# A nanobody against a STAS/SEC14 domain-containing protein

The starting nanobody sat across a helix and the N-terminal strand of its target, a STAS/SEC14 domain-containing protein from Alphaproteobacteria (possibly a single domain of it). All structures and binding outcomes here were predicted, not measured.

Target sequence: MNLRLQPVQVATGSDDGESRLVFHESFLVAVLVQLSDEHGPEAGKWFLEAGFGRVDDPNAPTFADLDEAQAWIVGQLA

Starting nanobody: QVQLQESGGGLVQAGGSLRLSCAASGRTDSINLMGWFRQAPGKEREFVAAVKWNGDTTYNADSVKGRFTISRDNAKNTVSLQMNSLKPEDTAVYYCAAFPKDEDINEVKVYWGQGTQVTVSS

Here is the predicted structure of the unmutated complex.
Amino acid sequence: MNLRLQPVQVATGSDDGESRLVFHESFLVAVLVQLSDEHGPEAGKWFLEAGFGRVDDPNAPTFADLDEAQAWIVGQLA
Amino acid sequence: QVQLQESGGGLVQAGGSLRLSCAASGRTDSINLMGWFRQAPGKEREFVAAVKWNGDTTYNADSVKGRFTISRDNAKNTVSLQMNSLKPEDTAVYYCAAFPKDEDINEVKVYWGQGTQVTVSS
């Protein structure tokens, strides 16, 4: 199983930082957004802005970094 | 290419402990992250725990925090999962996984072991 992460900017209405589109094969499965300093203790963590299909989970945690986010997404798709 | 071999699975009573081990071979110098996933019958595979190969950072799913501890031994190219206070809901096939460093920043390839069965009886 391979994931492909593509840097993008997502128009979230905040000054959140880096974003990634996450593809499995040809399918977009997730959009990850890195939380900006305005989020206090959550700053720098990654948030599941959108999940599609098996990755769509309203109880998804925030992730400490992209390594954790990718491992979590792999689990949802496996 | 990386090959992974799990060991340590078995049958244990609830409240008991098991230690899983995963040995990596092949191009192990390219590993970024190693970890464990599990799959119960009729359910999707889920993330359990992971550790950065060249650092101290570990990650645990909320369902196992405080009960499972992941550790690594780079000299032996192994990762272990100490599972304490086991519950029947921890019953699953446990899979070792390796996430290599990806010098092409647009792709992450996952290597999987064959799995080891853990059964927790009440």
């Amino acid at each position: 199983m391979n994931l492909r992460l593509q840097p993008v900017q997502v128009a979230t209405g905040s000054d959140d930082g880096e974003s990634r589109l996450v593809f499995h094969e040809s399918f977009l499965v997730a959009v990850l957004v890195q939380l900006s300093d305005e989020h206090g203790p959550e700053a720098g963590k990654w948030f599941l802005e959108a999940g599609f299909g098996r990755v769509d989970d309203p109880n998804a945690p925030t992730f400490a970094d992209l390594d954790e986010a990718q491992a979590w997404i792999v689990g949802q798709l496996a | 290419q990386v090959q992974l071999q799990e060991s340590g699975g078995g049958l244990v009573q609830a409240g008991g402990s098991l230690r899983l081990s995963c040995a990596a071979s092949g191009r192990t110098d390219s590993i970024n992250l190693m970890g464990w996933f599990r799959q119960a019958p009729g359910k999707e595979r889920e993330f359990v725990a992971a550790v950065k190969w060249n650092g101290d950072t570990t990650y645990n799913a909320d369902s196992v925090k405080g009960r499972f501890t992941i550790s690594r031994d780079n000299a032996k190219n192994t990762v272990s999962l100490q599972m304490n206070s086991l519950k029947p809901e921890d019953t699953a096939v446990y899979y070792c996984a390796a996430f290599p460093k990806d010098e092409d920043i647009n792709e992450v390839k996952v290597y999987w072991g064959q799995g080891t069965q853990v059964t927790v009886s009440s």

Numbering is sequential along each chain. The binder's CDR1 and CDR2 met an acidic patch on the target (Asp65, Asp67, Glu68), its framework covered the helix around Ala71 and Val74, and its CDR3 paired with the strand from Met1 to Arg4. Every substitution below was in the binder.

## The acidic patch and the strand edge

The first design changed lysine 52 to alanine, isoleucine 105 to leucine and valine 110 to isoleucine. Lys52 had formed salt bridges with target Asp65 and Asp67, Ile105 had no stable contact, and Val110 bonded backbone to backbone with target Met1. The combination was predicted to impair binding. No reliable placement emerged, plausibly because alanine left the aspartates without their positive partner.

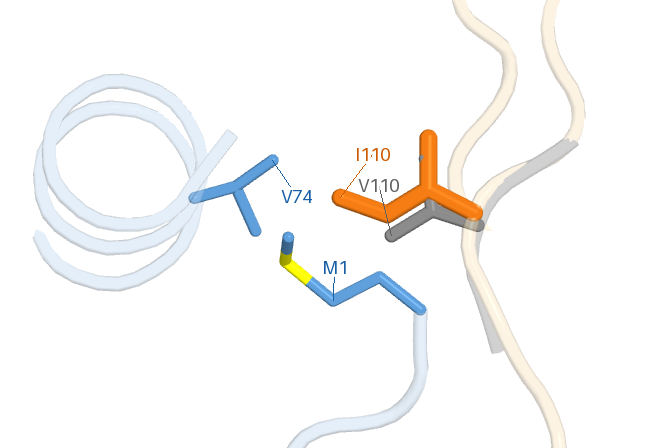
Valine 110 to isoleucine near target Met1 and Val74, overlaid on the earlier pose, with the old side chain gray, the new one orange and target residues blue. Throughout, dashed lines are the polar contacts of just the one model drawn; only those that persist from model to model count as bonds in the text.

Next came asparagine 32 to arginine, valine 108 to tryptophan and valine 110 to tryptophan. Asn32 had hydrogen-bonded to target Asp67, while the valines paired with the backbone of Leu3 and Met1. This was computed to be unfavorable, and the binder's position became uncertain. Such bulky rings may have crowded the strand pairing.

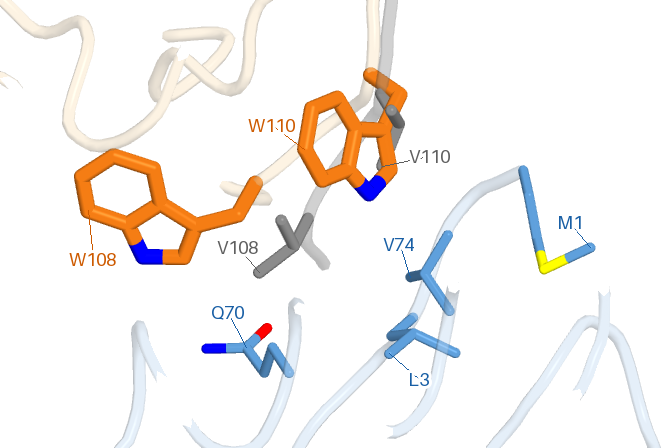
Valines 108 and 110 to tryptophan, with target Met1, Leu3, Gln70 and Val74.

Another design combined leucine 33 to serine, asparagine 106 to aspartate and valine 110 to leucine. The original residues had met target Asp67, Arg4 and Met1, respectively. It was inferior by the score and lacked a dependable pose. Serine would cover less of the target than leucine, and leucine suits a strand less well than valine, so either could have contributed.

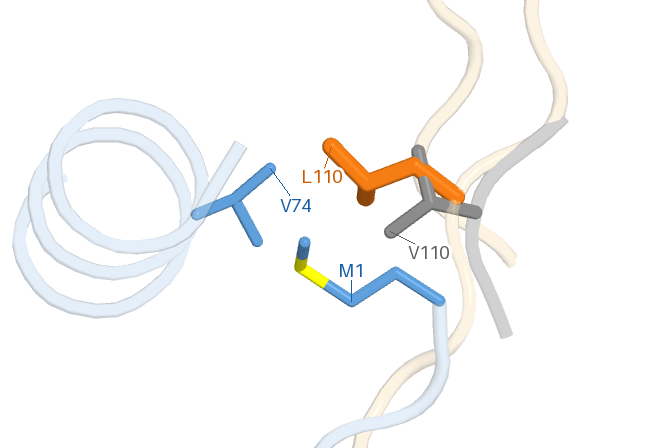
Valine 110 to leucine, overlaid on the earlier pose beside target Met1 and Val74.

Leucine 33 to serine was also tried with isoleucine 105 to aspartate and asparagine 106 to lysine. Leu33 had rested on target Asp67 and Asn106 on Arg4, with Ile105 uninvolved. These substitutions were predicted to be harmful, leaving the complex ill-defined. The shared serine was a suspect, though never tested alone.

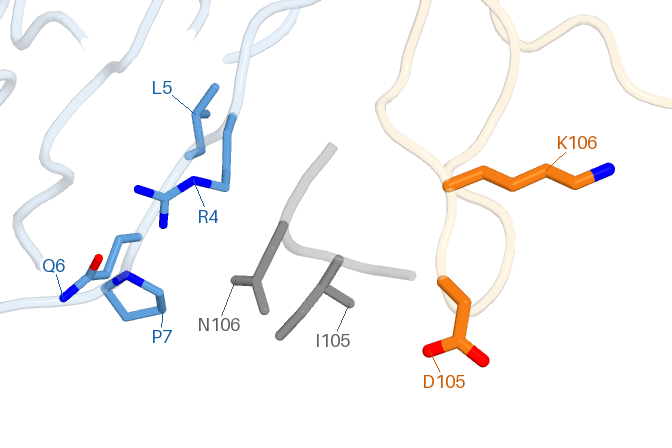
Isoleucine 105 to aspartate and asparagine 106 to lysine, overlaid on the earlier pose near target Arg4 through Pro7.

Leucine 33 to tyrosine, asparagine 106 to aspartate and valine 110 to aspartate again altered the residues facing target Asp67, Arg4 and Met1. The computed effect was unfavorable, with no convincing arrangement of the chains. Aspartate is a poor strand former, and at 110 it would put charge near greasy target side chains.

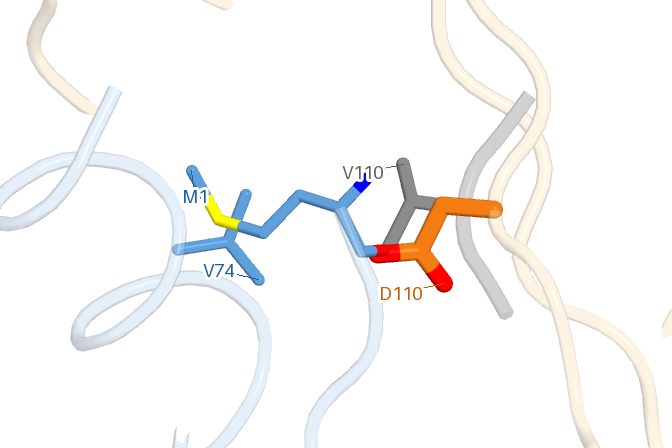
Valine 110 to aspartate, overlaid on the earlier pose with target Met1 and Val74.

The following design carried leucine 33 to arginine, tyrosine 59 to phenylalanine and isoleucine 105 to valine. Leu33 had touched target Asp67 and Ile105 nothing consistently, while Tyr59 lay across the acidic patch and hydrogen-bonded to Asp65. Predicted binding was impaired and the pose was doubtful. Phenylalanine keeps the ring but lacks the hydroxyl that probably made that bond.

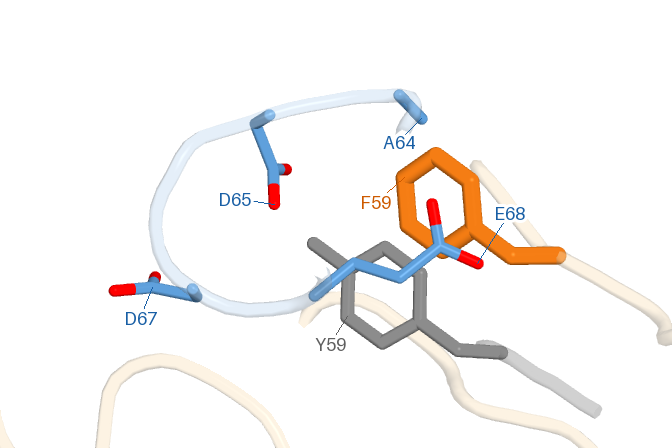
Tyrosine 59 to phenylalanine, with target Ala64, Asp65, Asp67 and Glu68.

Leucine 33 to arginine returned alongside isoleucine 105 to leucine and asparagine 106 to arginine, affecting the contacts with target Asp67 (from 33) and Arg4 (from 106). This design scored as inferior to the current lead and could not be placed reliably. Positive charge near the acidic patch apparently did not suffice.

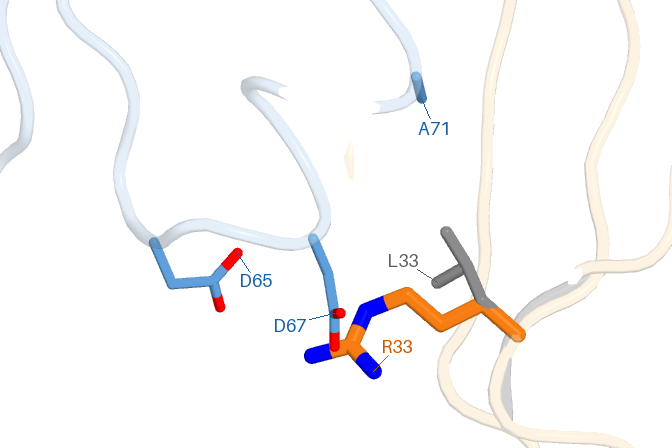
Leucine 33 to arginine, overlaid on the earlier pose near target Asp65, Asp67 and Ala71.

## The helix face and CDR3

Asparagine 32 to lysine, phenylalanine 99 to glutamate and asparagine 106 to valine came together. Asn32 had bonded to target Asp67, Phe99 had covered Ala71 and Val74, and Asn106 had leaned on Arg4. The set was predicted to be harmful, and no clear binding mode remained. Burying glutamate against a nonpolar helix face would likely be costly.

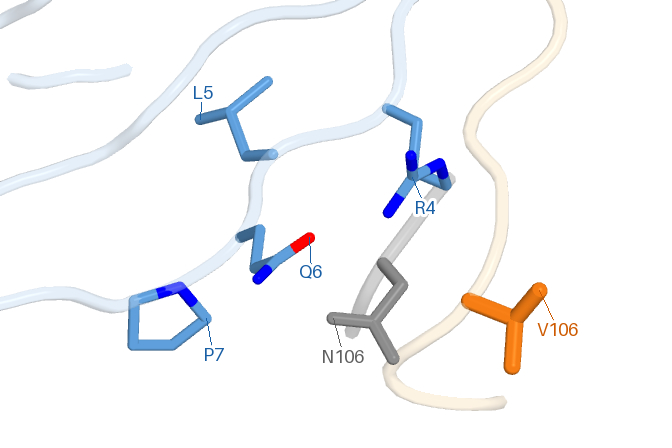
Asparagine 106 to valine, overlaid on the earlier pose beside target Arg4 through Pro7.

Another set was asparagine 32 to threonine, tyrosine 59 to phenylalanine and phenylalanine 99 to tryptophan. Those residues had engaged target Asp67, the wider acidic patch and the helix face, respectively. It too was computed to be unfavorable, with an unsettled pose. Hydrogen bonds to the aspartates may have been lost, or tryptophan may have been too large.

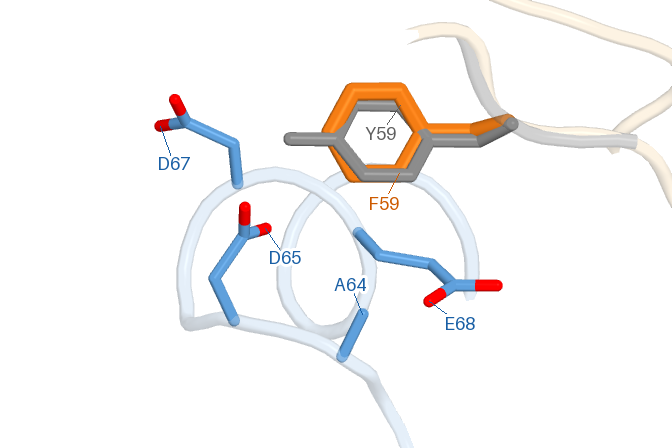
Tyrosine 59 to phenylalanine, overlaid on the earlier pose with target Asp65, Asp67 and Glu68.

Within CDR3, one design changed lysine 101 to glutamate, valine 108 to threonine and lysine 109 to serine. Lys101 had no lasting contact, Val108 paired with the backbone of target Leu3, and Lys109 lay against Asn2. It was far superior by the score and became the current lead.

Thr108 kept the backbone bond and added a hydrogen bond to target Gln70. Ser109 hydrogen-bonded to Asn2, and binder Val110 now also nestled against Met1. Threonine has valine's strand-friendly branched shape plus a hydroxyl, which probably suited this polar spot. Glu101 made no stable contact, although removing lysines might have helped against an acidic target. No substitution could be credited individually.

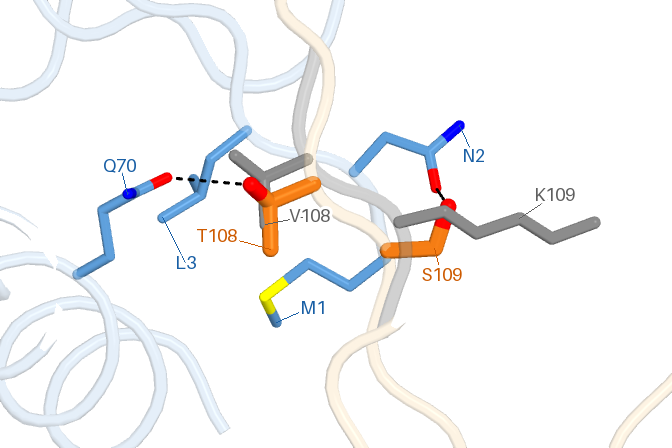
Valine 108 to threonine and lysine 109 to serine, with target Met1, Asn2, Leu3 and Gln70.

On that lead came leucine 33 to glutamate, asparagine 106 to isoleucine and threonine 108 to leucine. Leu33 had touched target Asp67, Asn106 now paired with the backbone of Leu5, and Thr108 bonded to Leu3 and Gln70. The design was predicted to impair binding severely and had no trustworthy pose. Glutamate could repel Asp67, and leucine's side chain cannot hydrogen-bond to Gln70.

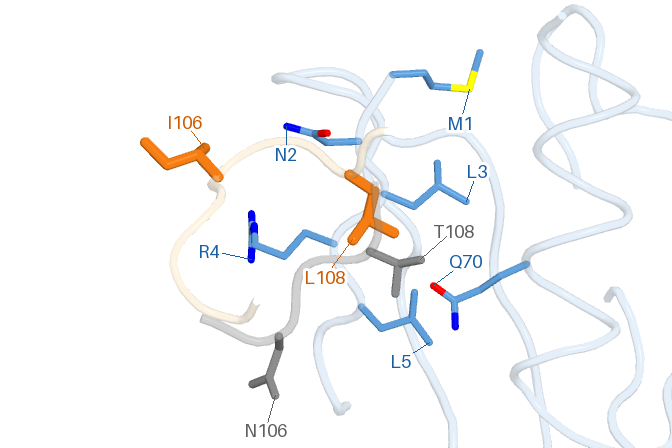
Threonine 108 to leucine and asparagine 106 to isoleucine, overlaid on the earlier pose with target Met1 through Leu5 and Gln70.

The next substitutions were phenylalanine 99 to leucine, isoleucine 105 to threonine and asparagine 106 to glycine. Phe99 had covered target Ala71 and Val74, Ile105 had only grazed Arg4, and Asn106 had bonded to Leu5. Together they were predicted to be helpful, and this design became the current lead.

Leu99 retained only the Ala71 contact, and neither Thr105 nor Gly106 held on to the target, but binder Phe47 gained contact with target Trp72. A smaller nonpolar residue at 99 or a more flexible loop may have let the framework settle, though the contacts did not clearly explain the gain.

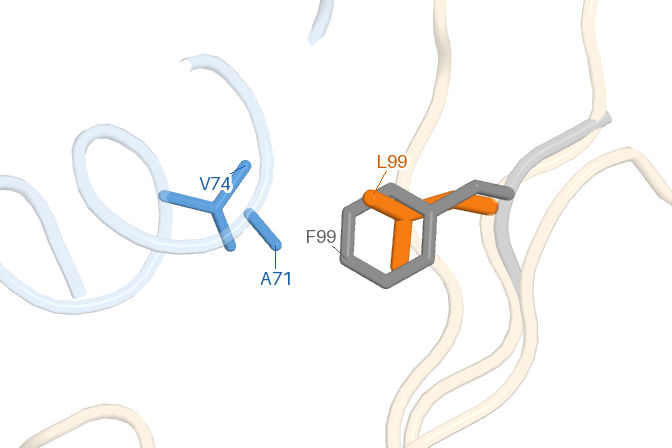
Phenylalanine 99 to leucine, with target Ala71 and Val74.

## The contacts around Asp67 and Arg4

Leucine 33 to histidine, tyrosine 59 to phenylalanine and glutamate 107 to threonine were then added. Leu33 had met target Asp67, Tyr59 had engaged Asp65 and Glu68, and Glu107 had rested against Arg4. The computed outcome was strongly unfavorable, with the placement unresolved. Loss of the tyrosine hydroxyl was again a possible cause.

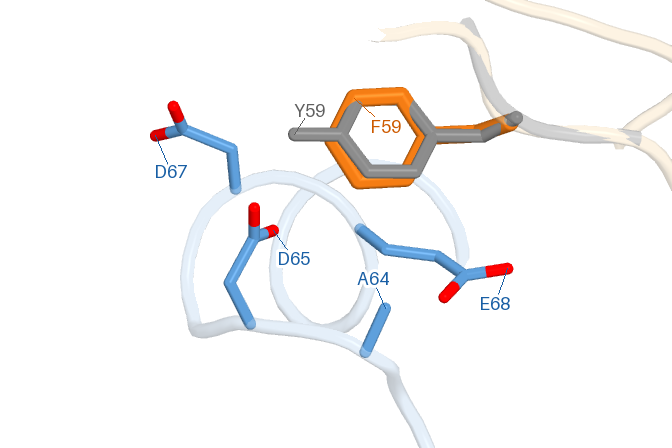
Tyrosine 59 to phenylalanine, overlaid on the earlier pose near target Asp65, Asp67 and Glu68.

Lysine 52 to arginine, glutamate 107 to glycine and threonine 108 to asparagine replaced the partners of target Asp65 and Asp67, of Arg4, and of Leu3 and Gln70, respectively. By the score, this was far inferior, and no credible pose appeared. Arginine kept the charge but might have fitted poorly, while glycine and asparagine could have loosened the strand.

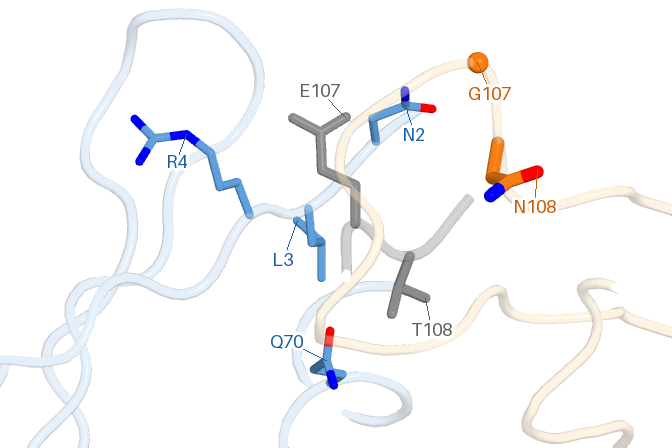
Threonine 108 to asparagine and glutamate 107 to glycine, overlaid on the earlier pose with target Asn2, Leu3, Arg4 and Gln70.

A further design had leucine 33 to lysine, lysine 52 to glutamate and glutamate 107 to tryptophan. Leu33 had contacted target Asp67, Lys52 both aspartates, and Glu107 Arg4. It was predicted to be very harmful, and the chains found no dependable fit. Glutamate at 52 probably turned attraction into repulsion.

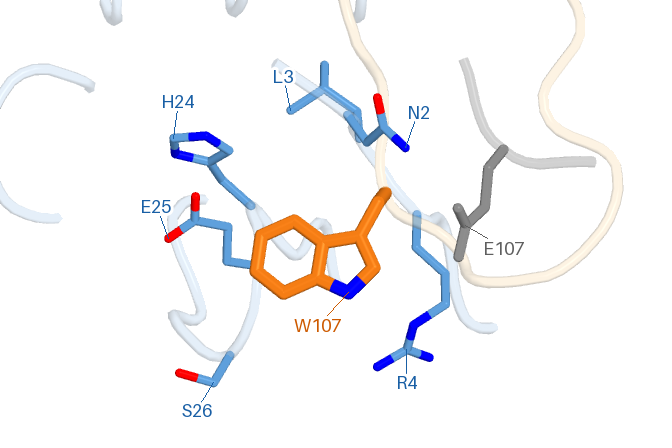
Glutamate 107 to tryptophan, overlaid on the earlier pose near target Asn2, Arg4 and His24.

Glutamate 107 to tryptophan was also combined with asparagine 32 to tryptophan and lysine 52 to aspartate, replacing residues that had met target Arg4, Asp67 and both aspartates, respectively. Predicted binding was greatly impaired, again without a secure pose. An acid facing the acidic patch was a likely liability, though either tryptophan could also have interfered.

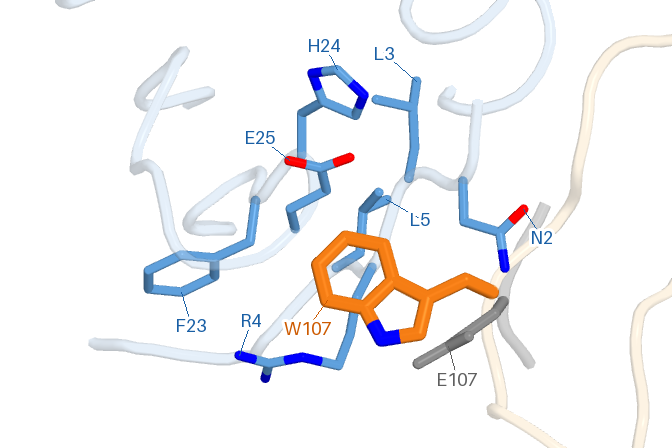
Glutamate 107 to tryptophan, overlaid on the earlier pose with target Arg4, Phe23, His24 and Glu25.

## What the predictions favor

The best design overall carried Leu99, Glu101, Thr105, Gly106, Thr108 and Ser109. It was computed to be far more favorable than the start, with a moderately confident interface that also included a salt bridge from binder Glu44 to target Arg54.

Final nanobody: QVQLQESGGGLVQAGGSLRLSCAASGRTDSINLMGWFRQAPGKEREFVAAVKWNGDTTYNADSVKGRFTISRDNAKNTVSLQMNSLKPEDTAVYYCAALPEDEDTGETSVYWGQGTQVTVSS

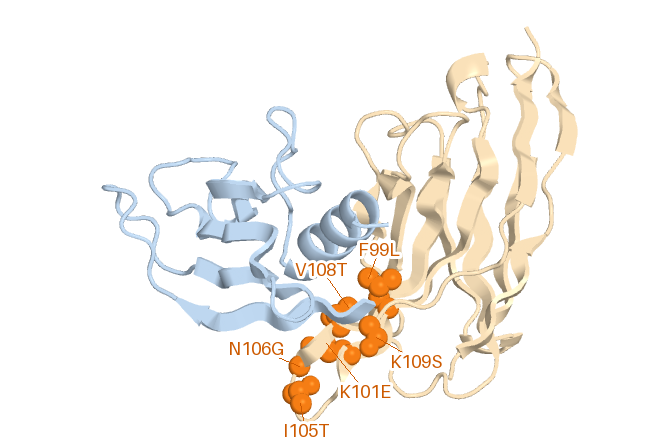
The whole final complex, with the target pale blue, the binder pale orange and the substituted side chains as orange spheres.

At the target's acidic patch, the predictions favored binder Lys52 for salt bridges, Asn32 and Tyr59 for hydrogen bonds, and Leu33 for packing. The helix face suited nonpolar cover from Leu99 and the framework's Phe37, Phe47 and Trp112, although those framework residues were never varied.

Along the target's N-terminal strand, the favored binder kept backbone pairing through Thr108 and Val110, with small hydroxyl side chains at 108 and 109 for target Gln70 and Asn2, and Glu107 beside Arg4. Positions 105 and 106 needed no steady contact.

Because substitutions always came in groups, the cautions are inferences. The predictions argued against acids at 33, 52, 99 or 110, against losing the hydroxyl of Tyr59, and against bulky residues at 107, 108 or 110.